Researcher: An arginine juts from a helix of the toxin ParE1/3/4, beside a nonpolar patch, and a nanobody is designed against that surface.

The target is MKLRYSRGALADLEEIFSYIARDNPRAAARLVERIERVSSLIADQPYIGMVTRNARVRRFPIGNYLIVYEIDVDEVIIQYVRHGARRRPWEGER

The starting nanobody is QVQLQESGGGLVQAGGSLRLSCAASGSTSSINSMGWYRQAPGKQREFVAISASGGTAYAGSVKGRFTISRDNAKNTVYLQMNSLEPEDTAVYYCNVDIGLDEYWGQGTQVTVSA

The predicted pose of the binder on its target:
């Protein structure tokens, strides 16, 4: 399937990178690269993620973060990347 | 730190089977996923199989022939490889996701002869 990042997911990646890079820029770069690699795997096999109450939305853990993504007709959309303590941010809350 | 110990590779004839193992030791609380990648000479590393909390996934080229499983008590992942073909010849790498860190094994050679 095609892979797309929402504007929210791109903002989340920037925030995560900036947070980690304050103390460890190489670890921040490695985490972002890992997220991108796993997102490509998700686009290839979208049903690997954990189900949510929304049938089109799944989540996949990487480190202390969750990739929250939506499965559409022709594409996988990375909607959010959240810290694991915020397991249900995909419900529209800020 | 985490150490990964891979085993089970070797030489096998086409149609044969091998079972790879990868044991994680050290600071192994909070393992998120364990999986396998492979790299043939002159090619890019490619995904083979992964076991995560949402389920398992396989590369299309190995689906139906390879089976991934985990023993969480031993922090060990296995790859059962059946009906091996010469195109499966590669170095197989264990991949483990723990906390904010990712670990790779040293690689184990699998060679499938015609």

Numbering is sequential along each chain, with no antibody scheme. How does the nanobody meet that arginine, Arg34?

Modeller: Its CDR3 residue Asp97 forms a salt bridge with it, while CDR2 lies against the target's Ile48 and Phe60. All the structures and outcomes here are computed, and none has been checked by experiment. Substitutions are always in the nanobody, and each trial is compared with the reference, the best design so far.

Researcher: The first trial pairs Ala52Ile in CDR2 with Leu100Ile in CDR3. Ala52 rests on the target's Phe60, and Leu100 on its Asn64 and Tyr65. What happens?

Modeller: Predicted affinity rises, and both substitutions enter the reference. Ile52 reaches the target's Ile48 and Gly49 as well as Phe60, while Ile100 trades the old packing for a backbone hydrogen bond to Arg34. Fuller coverage of the nonpolar patch may help, though neither change is isolated.

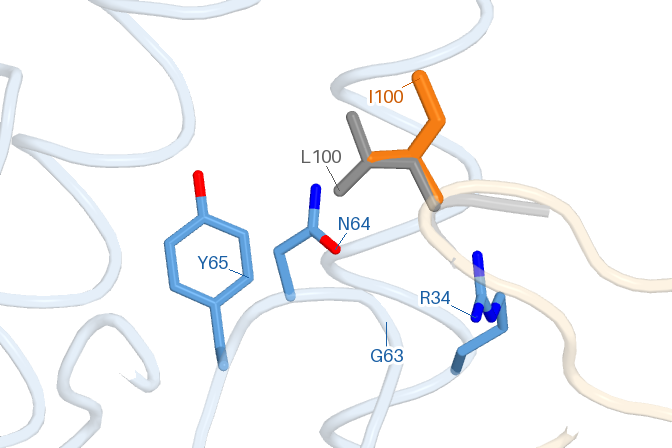
Leu100Ile near Arg34, Gly63, Asn64 and Tyr65, with the old side chain gray, the new one orange and target residues blue. In every panel, a dashed line is a polar contact in that particular model; the text goes by what most predictions agree on, which may be fewer bonds.

Researcher: Next are Ser53Pro and Tyr58Leu, both in CDR2. Ser53 grazes the target's Met50, and the backbone of Tyr58 hydrogen-bonds to its Gln45.

Modeller: This pair is predicted to bind better and is carried forward. Pro53 packs against Met50, and Leu58 keeps the backbone bond, which needs no particular side chain. Proline plausibly suits methionine's greasy surface and stiffens the loop, but the credit belongs to the pair.

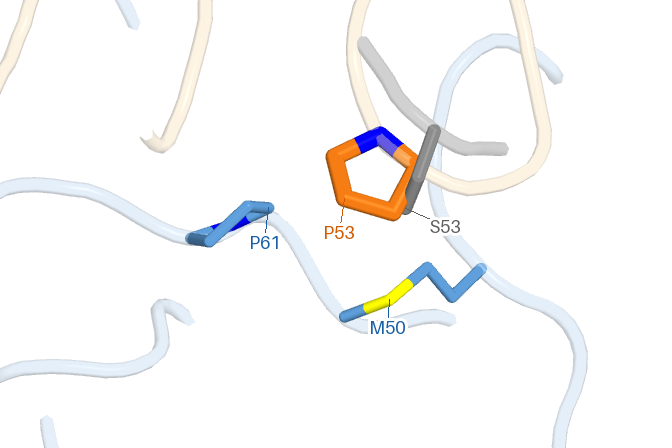
Ser53Pro with the target's Met50 and Pro61.

Researcher: What about Ile100Ser? Ile100 has that backbone bond to the target's Arg34.

Modeller: It is predicted to diminish binding, so isoleucine stays. Ser100 only brushes Arg34, Gly63 and Asn64, and the bond is gone. The larger side chain may help hold the backbone in position.

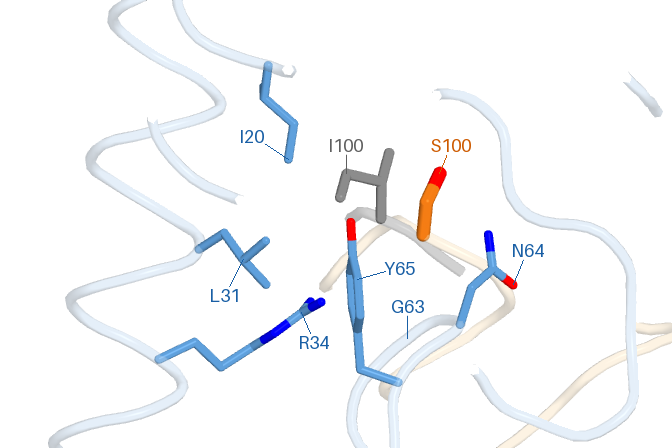
Ile100Ser amid the target's Ile20, Leu31, Arg34, Gly63, Asn64 and Tyr65.

Researcher: Now take Ser33Asn in CDR1 with Ile98Leu in CDR3. Neither old residue has a lasting contact with the target.

Modeller: Together they are predicted to boost binding, and both join the reference. Asn33 hydrogen-bonds to the backbone of the target's Pro61, which its longer amide side chain can reach, while Leu98 still makes no consistent contact. Elsewhere, the nanobody's Pro53 settles on Pro61, its Gly99 backbone bonds to Arg34, and its Asp101 forms a salt bridge with Arg30. The loops seem to seat better as a whole.

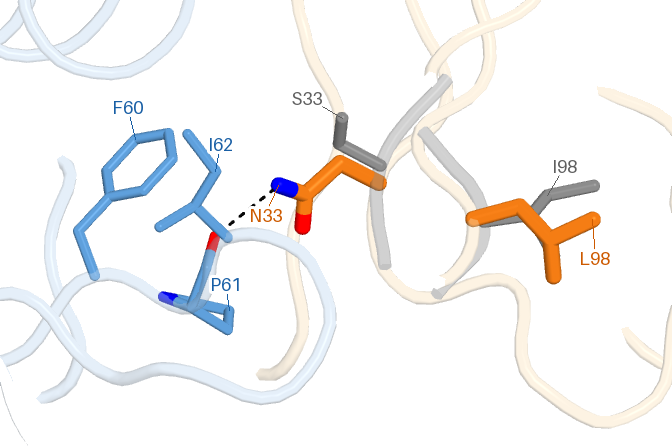
Ser33Asn and Ile98Leu, with the target's Phe60, Pro61 and Ile62.

Researcher: How does Ile50Thr fare? This CDR2 isoleucine now only skims the target's Leu41, Ile48 and Phe60.

Modeller: Predicted affinity falls sharply. Thr50 still skims Leu41 and Ile48 but misses Phe60, and the nanobody's Gly99 loses its bond to Arg34. Light as the contacts are, a smaller, more polar side chain probably fits these hydrophobic surroundings poorly.

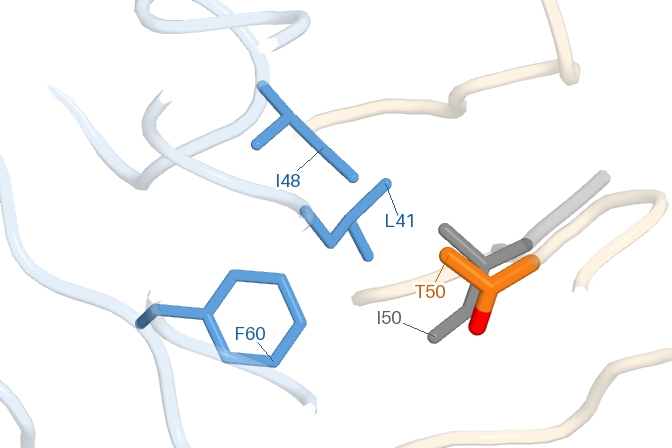
Ile50Thr facing the target's Leu41, Ile48 and Phe60.

Researcher: In CDR3, consider Asn95Ile with Ile100Val. Asn95 is just within reach of the target's Arg37. Ile100 now packs on Ile20 besides bonding to Arg34.

Modeller: The variant is predicted to bind far worse and is set aside. It has no reliable placement on the target, so there are no new contacts to read. Valine may be too short for Ile20, or position 95 may need a polar residue.

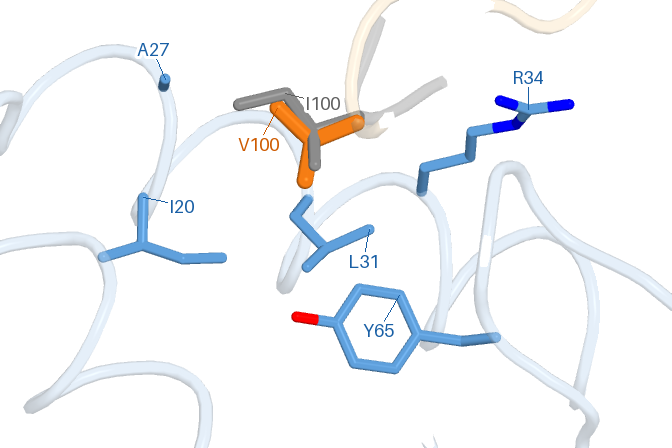
Ile100Val near the target's Ile20, Ala27, Leu31, Arg34 and Tyr65.

Researcher: Asn33Thr and Pro53Gly change two residues that meet the target's Pro61, the first by a hydrogen bond and the second by packing. What follows?

Modeller: A steep fall in predicted affinity, with the docking left uncertain. Threonine has less reach than asparagine, and glycine gives up proline's ring and rigidity. Either could loosen the hold on Pro61.

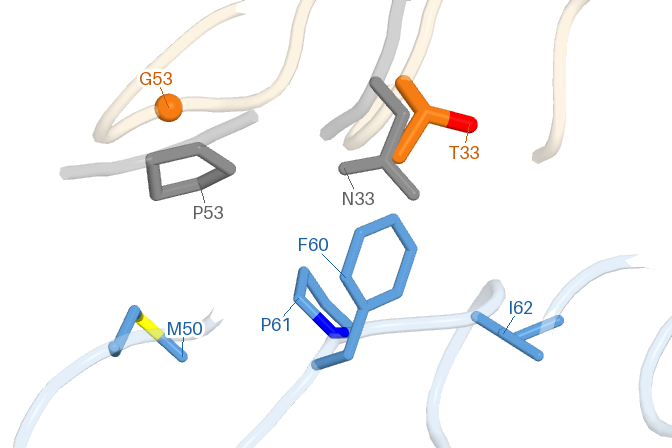
Asn33Thr and Pro53Gly, with the target's Met50, Phe60, Pro61 and Ile62.

Researcher: And Asn95His with Glu102Leu? Asn95 lightly touches the target's Arg37, while Glu102, in CDR3, forms a salt bridge with it and lies against Arg34.

Modeller: They are predicted to diminish binding greatly. The nanobody adopts a different pose, with Leu102 on the target's Phe60 and Ile62, and His95 grazing Phe60. Losing an acid that pairs with the arginine-rich helix may unseat it, although histidine could also be responsible.

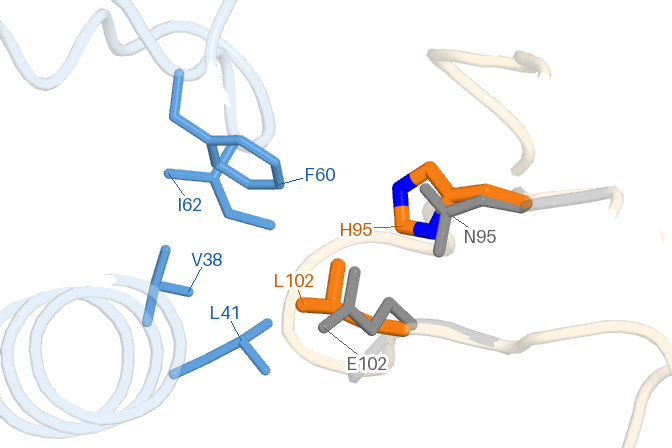
Glu102Leu and Asn95His in superimposed designs, with the target's Val38, Leu41, Phe60 and Ile62.

Researcher: The next trial combines Ile52Glu and Asp101Gly. Ile52 covers the target's Ile48, Gly49 and Phe60. Asp101, in CDR3, has the salt bridge to Arg30 and a backbone bond to Arg34.

Modeller: Predicted affinity falls a long way, and no dependable pose emerges. One change brings charge to a nonpolar patch and the other removes an arginine's partner, so both are suspects.

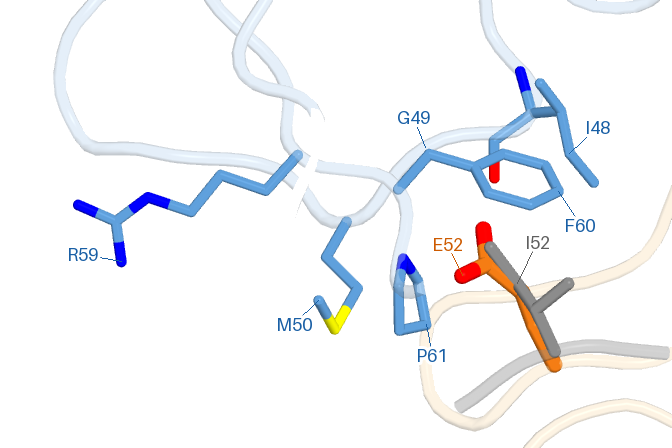
Ile52Glu in superimposed designs, with the target's Ile48, Gly49, Met50, Arg59, Phe60 and Pro61.

Researcher: What of Ala57Gly with Ile100Arg? Ala57, in CDR2, rests on the target's Gln45 and Ile48, and Ile100 meets Ile20 and Arg34.

Modeller: That design is predicted to bind much worse. Arg100 keeps the same contacts, but Gly57 hardly reaches Ile48. The nanobody's Ile52 slips off Ile48 and gains Pro61, while its Asn32 loses packing on Pro61. The cost could come from the missing methyl group or from added positive charge near the target's arginines.

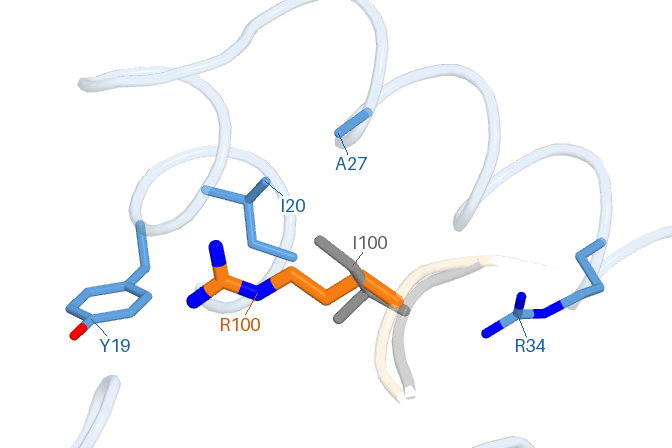
Ile100Arg beside the target's Tyr19, Ile20, Ala27 and Arg34.

Researcher: Then there is Ile50Glu with Asp101Ser. Ile50 skims the target's Leu41, Ile48 and Phe60, and Asp101 engages Arg30 and Arg34.

Modeller: Here predicted affinity falls heavily, and the complex has no trustworthy arrangement. Burying an acid would be costly, in keeping with threonine's result at position 50, but serine also cannot replace the salt bridge.

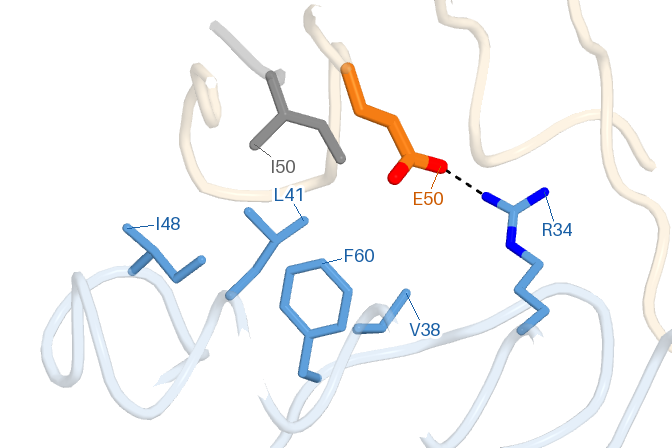
Ile50Glu with the target's Arg34, Val38, Leu41, Ile48 and Phe60.

Researcher: Ser30Gly is a single substitution in CDR1, where the serine makes no regular contact with the target. Does it matter?

Modeller: It is predicted to boost binding and becomes part of the reference. Gly30 makes no contact either. The nanobody's framework Tyr37 gains packing on the target's Arg37, as does Asp97 on Arg34. Meanwhile its Asn32 and Asp97 lose hydrogen bonds to the target's Gly63, and its Gly99 loses the one to Arg34. Glycine may let the loop relax, but these mixed changes do not clearly explain the gain.

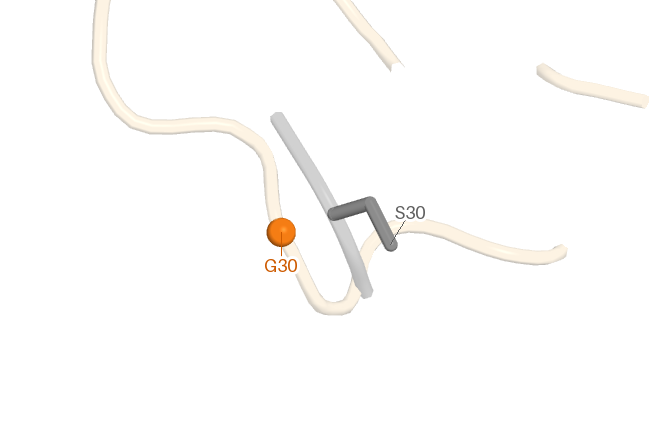
Ser30Gly, with no target residue close enough to be drawn.

Researcher: How about Pro53Glu and Asp97Tyr? Pro53 sits on the target's Met50 and Pro61. Asp97 packs against Arg34 and Ile62 and forms a salt bridge with that arginine.

Modeller: The pair is predicted to bind far worse. Glu53 only brushes Met50. Tyr97 keeps the packing and adds the target's Val38, but has no charge for the salt bridge. The nanobody's Asn32, Ile52 and Ala57 also gain contacts, which apparently cannot offset the lost charge pairing, the lost proline packing, or both.

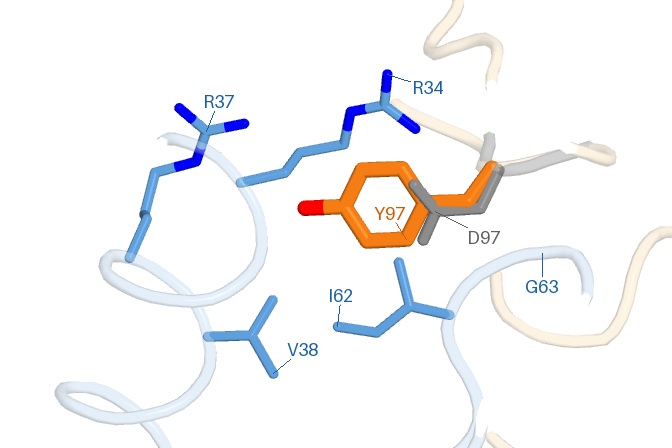
Asp97Tyr among the target's Arg34, Arg37, Val38, Ile62 and Gly63.

Researcher: Asn33Arg comes with Thr56Ala in CDR2. Asn33 bonds to the backbone of the target's Pro61, and Thr56 grazes Ile48.

Modeller: Predicted affinity falls markedly. Arg33 lies on the target's Phe60 without the hydrogen bond, and Ala56 still grazes Ile48. The nanobody's Ile50 and Ile52 gain packing on Phe60 and Pro61, respectively. The lost bond seems the likelier cause, though it is not isolated.

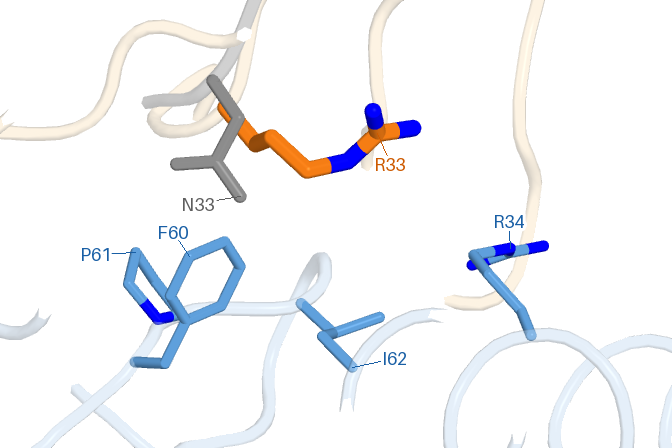
Asn33Arg near the target's Arg34, Phe60, Pro61 and Ile62.

Researcher: What do Asn33Lys and Gly99Val do? Asn33 has its bond to the target's Pro61, and Gly99, in CDR3, bonds backbone to backbone with Asn64.

Modeller: They are predicted to diminish binding severely, leaving no convincing pose. Lysine may be too long for asparagine's role, and valine may not tolerate a backbone shape that glycine allows.

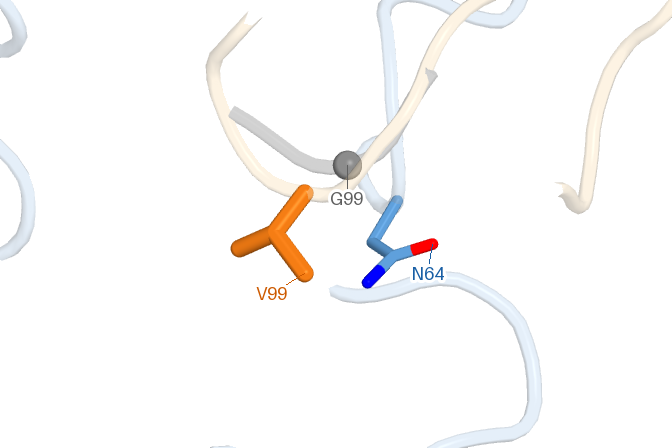
Gly99Val next to the target's Asn64.

Researcher: Take Ile52Trp alone, replacing the isoleucine on the target's Ile48, Gly49 and Phe60.

Modeller: It is predicted to bind much worse. Trp52 lies on Met50 and Pro61 instead. The nanobody's Asn32 loses Pro61, and its Tyr37 loses both packing and a hydrogen bond with the target's Arg37. The ring is probably too bulky for isoleucine's place, so hydrophobicity alone is not enough.

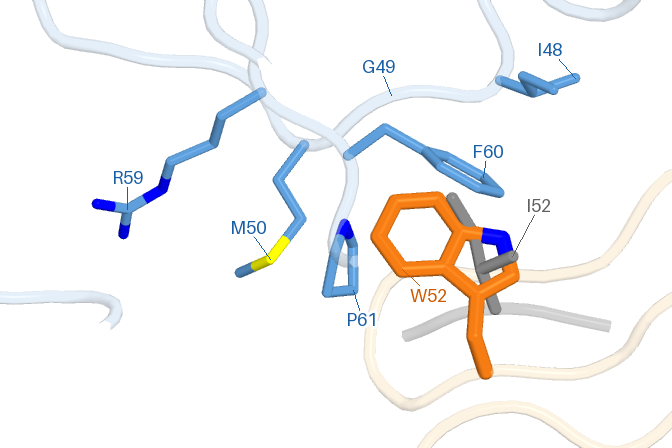
Ile52Trp with the target's Ile48, Gly49, Met50, Arg59, Phe60 and Pro61.

Researcher: And Ile52Glu by itself, starting from those same isoleucine contacts?

Modeller: The fall in predicted affinity is large. The pose shifts, with Glu52 on the target's Met50 and Pro61 and in a salt bridge with Arg59. The nanobody's Asn33 switches its bond from Pro61 to Gly63, and its Phe47 gains Ile48 and Phe60, while its Asn32 and Tyr37 lose contacts. A new salt bridge appears to be a poor exchange for the nonpolar fit.

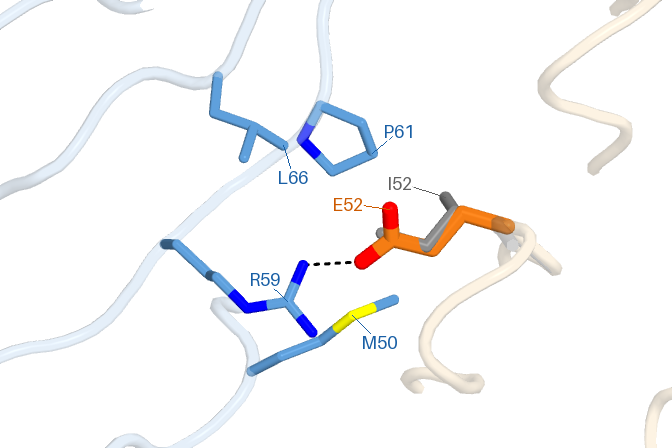
Ile52Glu in superimposed designs, with the target's Met50, Arg59, Pro61 and Leu66.

Researcher: Pro53Tyr replaces the proline lying on the target's Met50 and Pro61. What is the effect?

Modeller: It is predicted to diminish binding substantially. Tyr53 scarcely meets Met50, and the nanobody's Ile100 loses its bond to Arg34. Proline's compact ring or its restraint on the loop seems to matter, consistent with the pairs containing glycine or glutamate here.

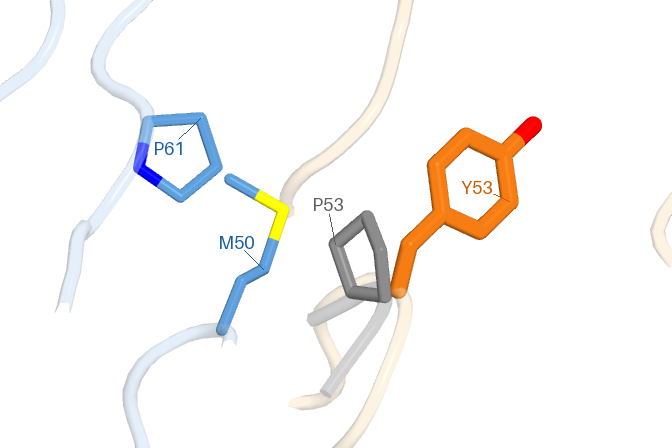
Pro53Tyr beside the target's Met50 and Pro61.

Researcher: What about Leu98Asn? Leu98 makes only glancing contact with the target's Gly63.

Modeller: Predicted affinity falls steeply, so leucine stays. Asn98 has no stable contact, the nanobody's Asn32 and Pro53 lose packing on Pro61 and Met50, and its Tyr37 loses the hydrogen bond to the target's Arg37. Leucine may support the loops from within the nanobody.

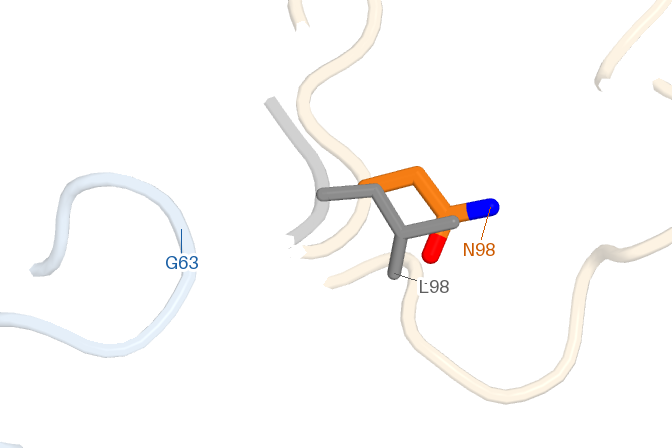
Leu98Asn near the target's Gly63.

Researcher: Which design is best overall?

Modeller: The reference carrying Ser30Gly, Ser33Asn, Ala52Ile, Ser53Pro, Tyr58Leu, Ile98Leu and Leu100Ile. It is predicted to bind far better than the starting nanobody, with a confidently modelled interface.

Its sequence is QVQLQESGGGLVQAGGSLRLSCAASGSTSGINNMGWYRQAPGKQREFVAISIPGGTALAGSVKGRFTISRDNAKNTVYLQMNSLEPEDTAVYYCNVDLGIDEYWGQGTQVTVSA

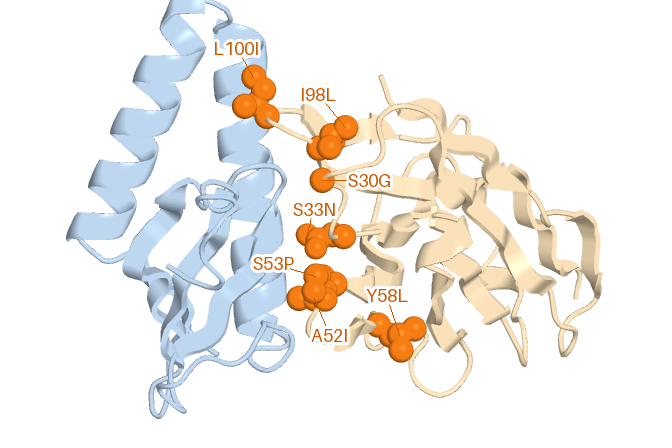
The final complex, with the target pale blue, the nanobody pale orange and side chains that differ from the start as orange spheres.

Researcher: So what does this target want from a binder?

Modeller: The predictions favor snug nonpolar side chains on one side of the site: the nanobody's Ile52 against the target's Ile48, Gly49 and Phe60, and Pro53 against Met50 and Pro61, with Ile50 nearby. On the helical side they favor acids, with Asp97, Asp101 and Glu102 facing the target's Arg34, Arg30 and Arg37, respectively, and Ile100 resting on its Ile20. Between them, the nanobody's Asn33 and Gly99 bond to the target's backbone. The evidence for the acids and those two residues comes only from paired substitutions. Gly30 and Leu98 appear to help indirectly.

The predictions disfavor polar residues at nanobody positions 50 and 98, charge at 52, large aromatic rings at 52 or 53, and serine at 100. An extra contact does not appear worth having if it displaces the rest of the interface.